A tryptophan on a loop, followed by a leucine and a histidine, is the most distinctive residue of this site on the target, a Rieske (2Fe-2S) protein from Actinomycetota.

Target sequence: MSTDNMVDVARAGDLAPNSALKVEVEGHDIALVRCDDGVFAIGNRCSHADVDLSEGEVDGCALECWLHGSQFDLRTGQPLSLPALEPVPTYRVEIVGGGDDARILIDPTPQPTAAHE

Starting minibinder, 94 residues: SLRALFDYAERELDKYIAMLEKFLKKYGKDPKKRRAAKLALRLAVEMKNQTKKLRKLARKPGGLSAERRRKVAEFLIEFLEEMREAVEEIVNNN

A model of the two together, with the target as the first chain:
Amino acid sequence: MSTDNMVDVARAGDLAPNSALKVEVEGHDIALVRCDDGVFAIGNRCSHADVDLSEGEVDGCALECWLHGSQFDLRTGQPLSLPALEPVPTYRVEIVGGGDDARILIDPTPQPTAAHE
Amino acid sequence: SLRALFDYAERELDKYIAMLEKFLKKYGKDPKKRRAAKLALRLAVEMKNQTKKLRKLARKPGGLSAERRRKVAEFLIEFLEEMREAVEEIVNNN
């Protein structure tokens, strides 16, 4: 994949385990999330638009909206529980360097939807 | 108050759950009516659980910020209105 659209958004040390940060990249509002499986980026808009998903709780490798309680899979953006019915976009993430000073890069072009099977 | 809203939401959701369960007993063999009622029932049950989670969050030391309290109230009021309309359409349009 090309890296010519990648944008440096955060220092790895600023994203605590099992937490999320709000970042804005070229007009895209993105939740940058760390779980045990790694670092992921999903759209930051909950289904009701008034709530940032980055304010939610990380549960395994899903992010739960604190307001309506739906969980979204961090890899696919698919809702895992009601009331959400539509996925959120996902974004490619790369980490450059090592340790806490590594840089987190995001491609603001949404990733293609993965096949379910 | 937010406490009063939580109490109201749980009572309304309990009412809708009971209405949908009664509807399913009577019409549950009709695939279209069953599908609509089961979806509405799942929504009501999950939102009752979420209302309990929101109540716990509001009771934590410090509580909810004024902004979060407003968002909770707006969300629950809107959801309950939409839920009432959906349940009435399912139950009364047969």
């Amino acid at each position: 994949m090309s890296t010519d659209n990648m944008v440096d958004v955060a220092r790895a040390g600023d994203l605590a385990p099992n937490s999320a940060l709000k970042v804005e990249v070229e007009g895209h509002d993105i939740a940058l999330v760390r779980c045990d499986d790694g670092v992921f980026a999903i759209g930051n808009r909950c289904s009701h638009a008034d709530v940032d998903l980055s304010e939610g709780e990380v549960d395994g490798c899903a992010l739960e909206c604190w307001l309506h309680g739906s969980q979204f899979d961090l890899r696919t953006g698919q809702p895992l529980s009601l009331p959400a019915l539509e996925p959120v976009p996902t974004y490619r993430v790369e980490i450059v360097g090592g340790g806490d000073d590594a840089r987190i890069l995001i491609d603001p072009t949404p990733q293609p939807t993965a096949a379910h099977e | 108050s937010l406490r009063a809203l939580f109490d109201y939401a749980e009572r309304e959701l309990d009412k809708y759950i009971a209405m949908l369960e009664k509807f399913l007993k009577k019409y549950g063999k009709d695939p279209k009516k069953r599908r609509a009622a089961k979806l509405a029932l799942r929504l009501a049950v999950e939102m009752k659980n979420q209302t309990k989670k929101l109540r716990k969050l509001a009771r934590k030391p410090g509580g909810l910020s004024a902004e979060r309290r407003r968002k909770v109230a707006e969300f629950l009021i809107e959801f309950l209105e939409e839920m009432r309309e959906a349940v009435e359409e399912i139950v009364n349009n047969n």

The structures and effects on binding described here were informed guesses from a structure prediction model, and none was measured.

At the start, binder helix 2 laid R42, L43, E46 and M47 against the target's L82/P83 patch, while binder Q50 hydrogen-bonded to the backbone of target W66 and L67. Helix 3 met the same loop through R68, V72 and F75. Each trial was built on the best design so far, called the reference, and all mutations were in the binder.

## Trial 1: R42W/R68F

With R42W/R68F, predicted binding was much weaker. Binder R42 had rested on target L82, while R68 had covered target W66 and formed a salt bridge with E55. Phenylalanine cannot make that bridge, a plausible cost, but the variant could not be placed reliably and neither mutation was tested alone.

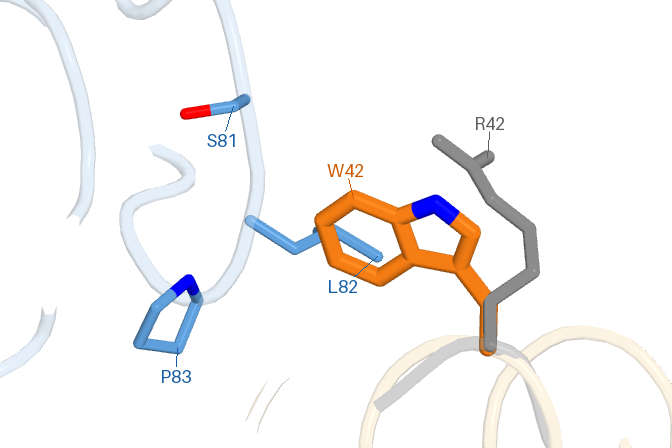
R42W overlaid on the reference pose, with the old side chain gray, the new one orange, and target S81, L82 and P83 blue. Dashes in these pictures mark polar contacts in a single prediction; the discussion ignores those that don't recur across predictions.

## Trial 2: E46R/L54V

E46R/L54V was expected to reduce affinity. Binder R46 traded packing against target L82 for hydrogen bonds to its backbone and to S81, and binder K71 gained a salt bridge with target D50. However, V54 only grazed target W66 and L67, where leucine had sat against W66. The lost packing may have outweighed the new polar contacts, which must compete with water.

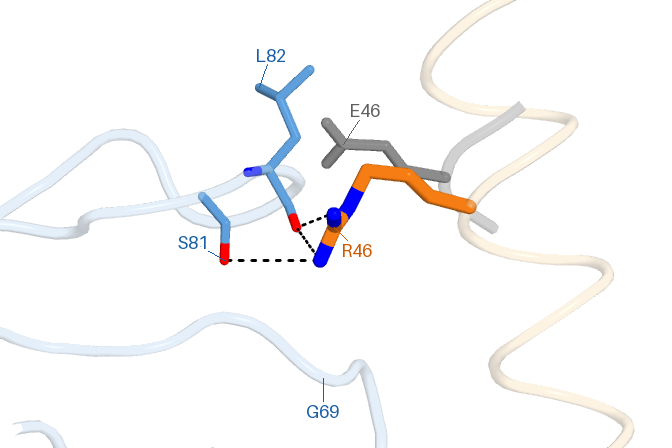
E46R near target G69, S81 and L82.

## Trial 3: Q50L/L54I/K71L/F75W

Predicted affinity was far lower for Q50L/L54I/K71L/F75W, and no dependable binding mode emerged. The leucine side chains could not reproduce the hydrogen bonds from binder Q50 and K71 to the target backbone at W66, L67 and D50. Tryptophan might also have crowded target H48, L67 and H68, where binder F75 had fitted.

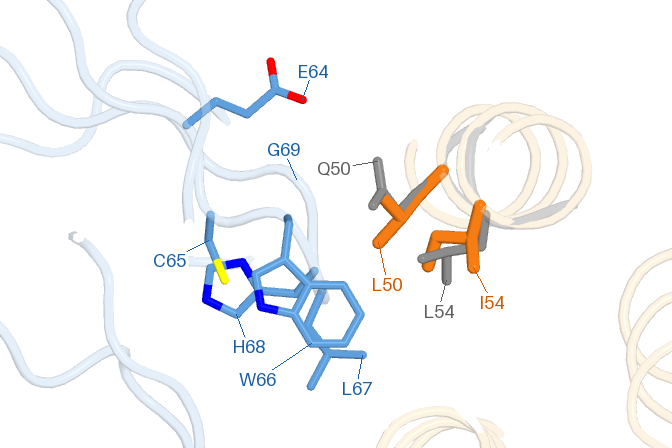
Q50L and L54I overlaid on the reference pose, beside target W66, L67 and H68.

## Trial 4: L43F/M47S/L54I/F75L

L43F/M47S/L54I/F75L was predicted to bind much worse. It reshaped the binder's hydrophobic face, from L43 and M47 at target P83 to L54 and F75 around the target's W66 loop. With the resulting complex uncertain, the contacts could not single out a cause.

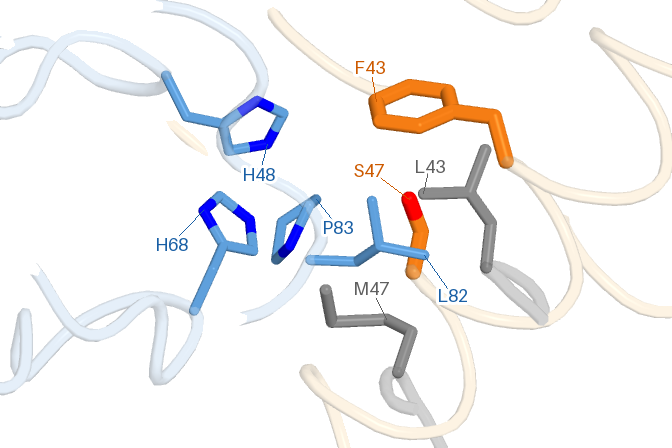
L43F and M47S with target H48, H68, L82 and P83.

## Trial 5: L39F/K53Y/V72I/F75L

L39F/K53Y/V72I/F75L sharply lowered predicted affinity and left the binder's placement in doubt. Tyrosine removed the charge that binder K53 had paired with target E64, and leucine removed the ring lying against target H48, L67 and H68. Either loss could have masked what the other mutations did.

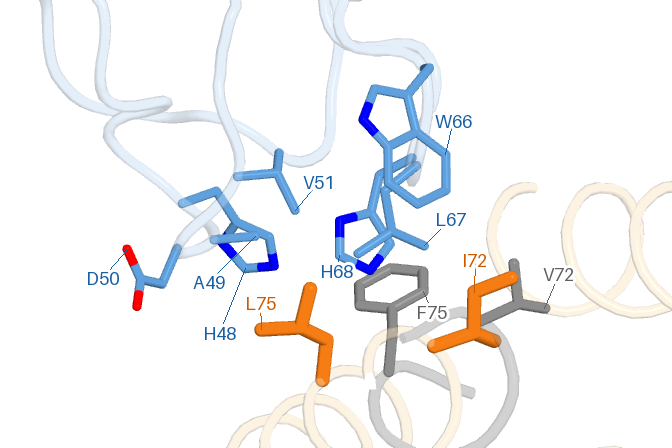
F75L and V72I near target H48, W66, L67 and H68.

## Trial 6: L43V/E46S/V72E/F75H

L43V/E46S/V72E/F75H was expected to reduce affinity greatly. Binder V72 had been tucked against target W66 and L67, a nonpolar setting where a carboxylate would shed water for little return. Making F75 more polar may have compounded this, though there was no trustworthy complex to inspect.

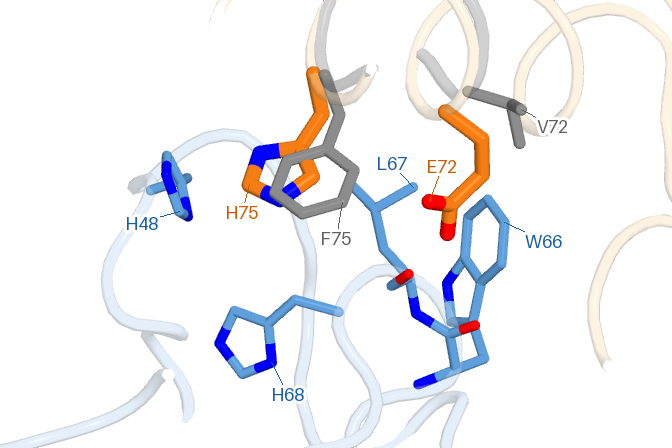
F75H and V72E overlaid on the reference pose, with target H48, W66, L67 and H68.

## Trial 7: E46A/V72I

E46A/V72I was predicted to bind better and became the reference. Binder A46 only brushed target L82, while I72 kept valine's contacts with target W66 and L67. The extra carbon may have filled that space better, or removing a charge beside L82 may have helped. V72I had also been in trial 5, a reminder that a losing combination need not rule out each member.

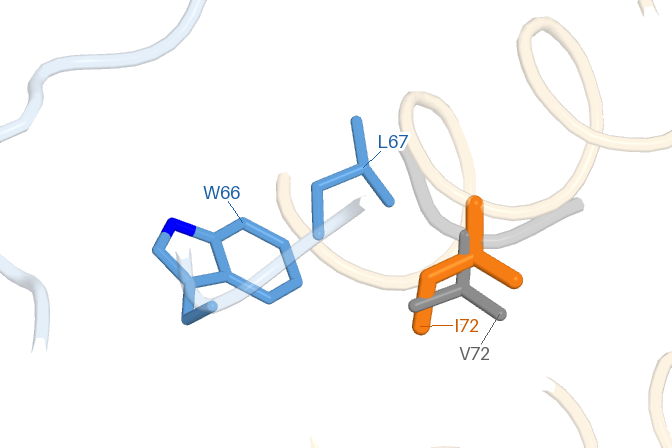
V72I beside target W66 and L67.

## Trial 8: R68Y/I72W

For R68Y/I72W, predicted binding was far weaker than for the new reference, with no convincing docked arrangement. Tyrosine could not keep binder R68's salt bridge to target E55, and two bulky rings may have been too much next to target W66.

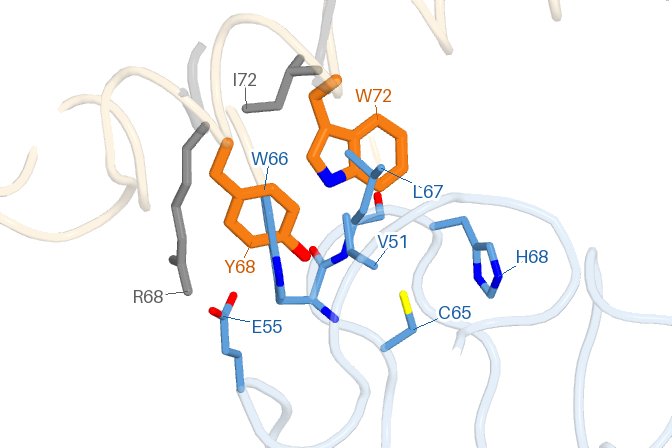
I72W and R68Y overlaid on the reference pose, near target E55, W66 and L67.

## Trial 9: R42I/P61L/R68K/I72V

Predicted affinity was lower with R42I/P61L/R68K/I72V. Binder K68 preserved the contacts with target E55 and W66, V72 still met target W66 and L67, and loop position 61 made no steady contact either way. The visible loss was at target L82, which binder I42 hardly reached and L43 no longer lay against. That suggested the patch mattered, although undoing V72I could also have contributed.

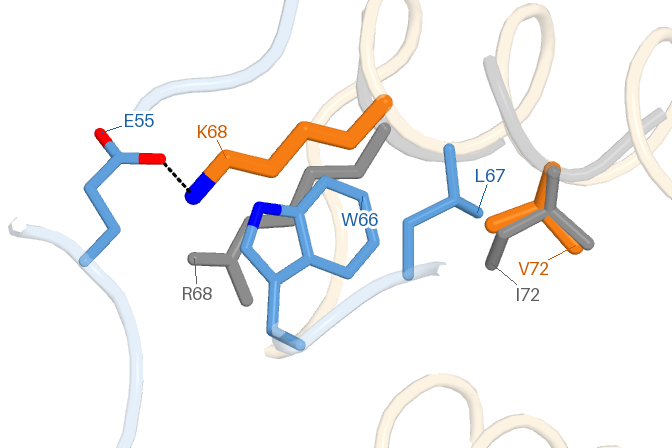
R68K and I72V with target E55, W66 and L67.

## Trial 10: R42T/L43Y/K71G/F75E

R42T/L43Y/K71G/F75E was predicted to bind far worse, and its orientation on the target was unresolved. A charge replaced the binder ring covering target L67 and H68. Glycine removed K71's hydrogen bond to the target D50 backbone and may have loosened helix 3, while the other mutations altered residues facing target L82.

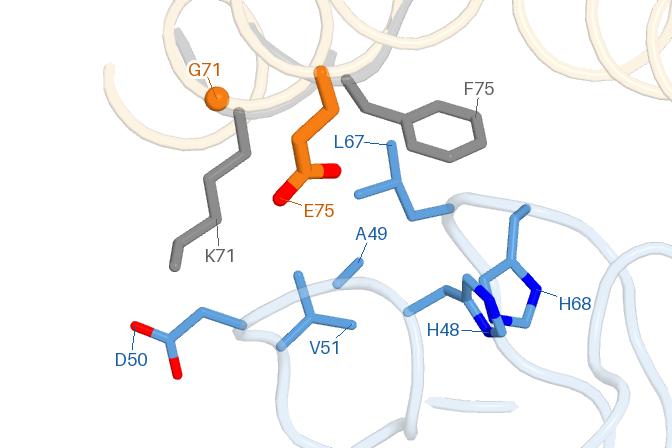
F75E and K71G overlaid on the reference pose, near target D50, L67 and H68.

## Trial 11: L43R/Q50I/R68A/F75H

L43R/Q50I/R68A/F75H brought a steep fall in predicted affinity. Binder I50 lacked the amide that had bonded to the target backbone, A68 could not pair with target E55, and R43 put a charge where leucine had met target L82 and P83. These remained possible causes only, since the modelled complex was unreliable.

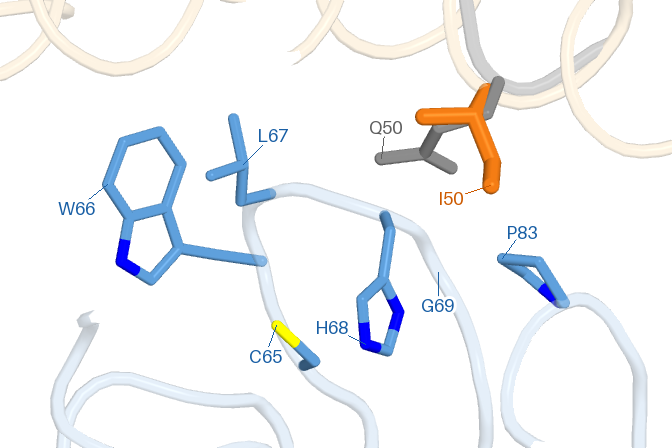
Q50I overlaid on the reference pose, with target W66, L67, H68 and G69.

## Trial 12: L54I/K71R

L54I/K71R made predicted binding much weaker, with no credible placement. Binder L54 had leaned on target W66, and K71 had bonded to the target D50 backbone. Both swaps were conservative, so the old contacts did not readily explain the drop. Shape may have mattered, as isoleucine branches closer to the backbone and arginine has a broader tip.

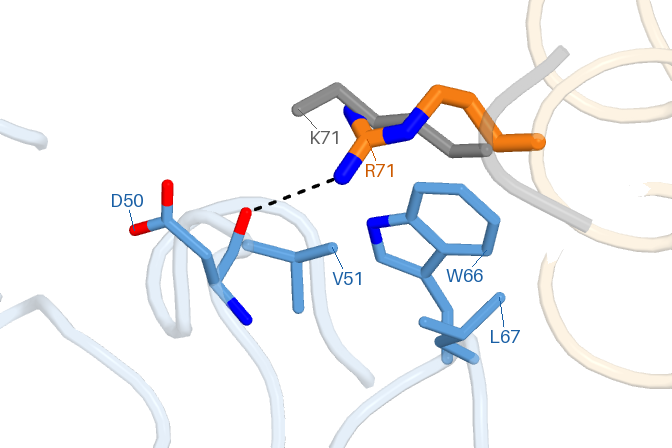
K71R near target D50, V51, W66 and L67.

## Trial 13: Y27H/A46S/Q50Y/E67R

Y27H/A46S/Q50Y/E67R was expected to enhance affinity, and all four mutations were carried forward. Binder Y50 kept the hydrogen bond to the target W66 backbone and the packing against H68 and G69, but let go of L67. Binder S46 settled against target L82, while H27 stayed off the interface.

Binder R67 took over the salt bridge to target E55 from R68, which bonded to that residue's backbone instead. Binder K71 moved from target D50 to W66, and I72 lost touch with target L67. Swapping a negative charge for a positive one near E55 plausibly helped, but its share was not isolated.

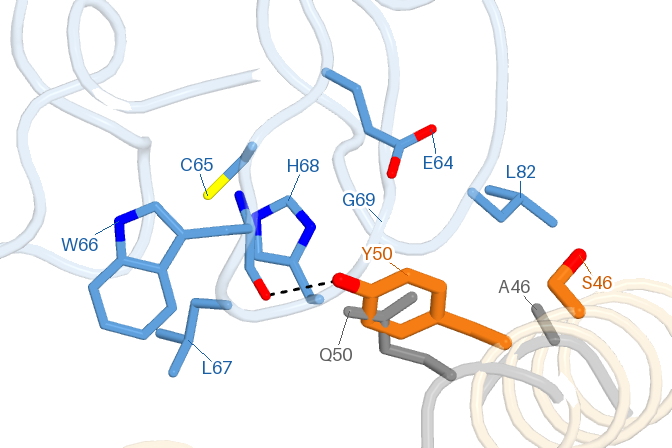
Q50Y and A46S with target W66, H68, G69 and L82.

## Trial 14: E10L/K38E/L39F/R55K

Predicted affinity was higher with E10L/K38E/L39F/R55K, which became the reference. Binder L39 had only skimmed target L85, whereas F39 lay across both L82 and L85, and binder Y50 gained packing against target W66. The other mutated positions made no lasting target contact. Better coverage of the leucines was the simplest reading, though effects on the binder's own fold could not be excluded.

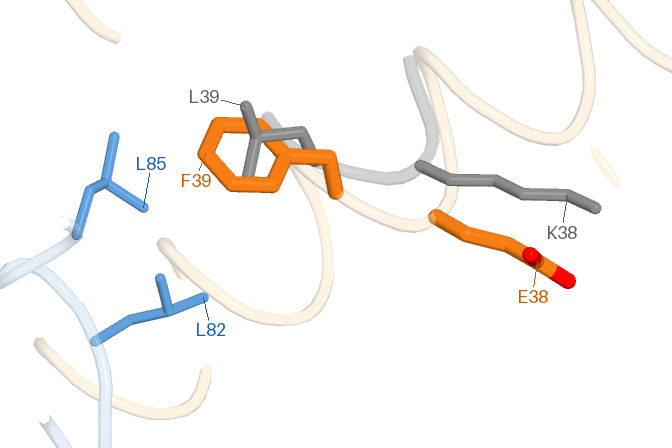
L39F and K38E with target L82 and L85.

## Trial 15: F39E/Y50F/R67V/I72L

F39E/Y50F/R67V/I72L was predicted to bind much worse and could not be positioned with confidence. It put a charge by target L82 and L85, removed the hydroxyl of binder Y50, gave up R67's bridge to target E55 and reshaped a contact with target W66. Any of these could have contributed.

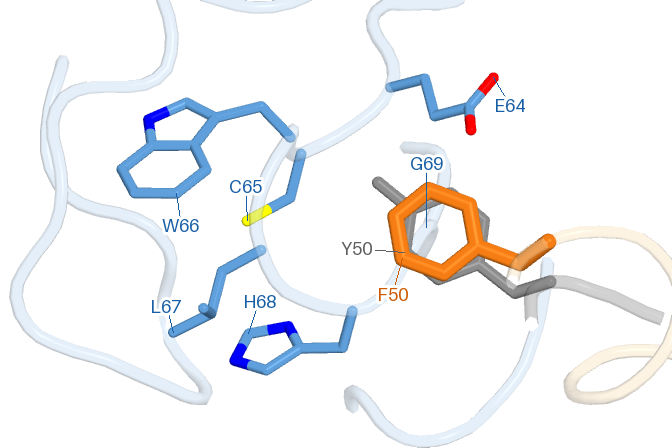
Y50F beside target W66, L67, H68 and G69.

## Trial 16: F39A/S46K/K71Q/F75N

F39A/S46K/K71Q/F75N left predicted binding far weaker and the binding mode unclear. The binder lost its rings against both target L82/L85 and L67/H68, probably surrendering much nonpolar contact. Lysine at binder position 46 also introduced a long, charged side chain beside target L82.

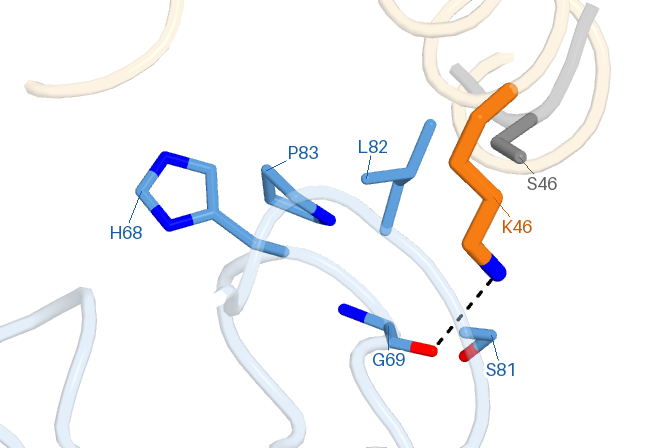
S46K near target H68, S81, L82 and P83.

## What the predictions favored

The best design came from trial 14 and was predicted to bind far better than the start, with a confidently modelled interface. It carried E10L/Y27H/K38E/L39F/E46S/Q50Y/R55K/E67R/V72I.

Final sequence: SLRALFDYALRELDKYIAMLEKFLKKHGKDPKKRRAAEFALRLAVSMKNYTKKLKKLARKPGGLSARRRRKIAEFLIEFLEEMREAVEEIVNNN

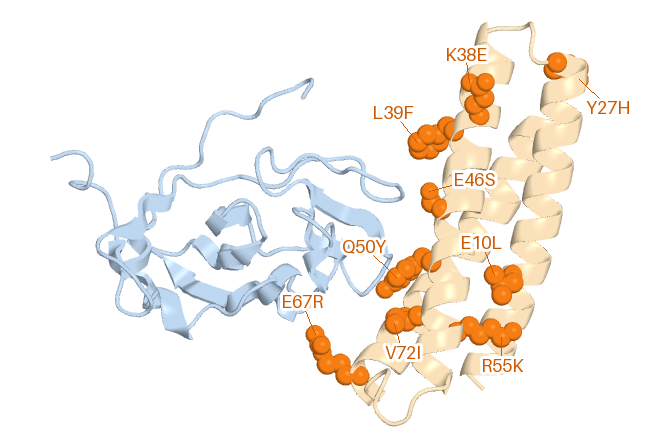
The final complex, with the target pale blue, the binder pale orange and side chains differing from the start as orange spheres.

The predictions favored surrounding target W66 with binder Y50, I72 and the long side chains of R68 and K71, while F75 covered target L67 and H68 and M47 also met H68. Position 50 suited glutamine or tyrosine, both able to hydrogen-bond to the target backbone. The target's L82/P83/L85 patch suited an aromatic F39, packing from R42 and L43, and a small residue at 46. Positive binder residues matched the target's acids, R67 with E55 and K53 with E57 and E64.

The predictions disfavored acids at binder positions 39, 72 and 75, purely nonpolar residues at 50, and valine or isoleucine at 54. Every variant replacing R42, L43, R68, K71 or F75 also lost predicted affinity. Since mutations always came in groups, these were tendencies rather than rules for single residues.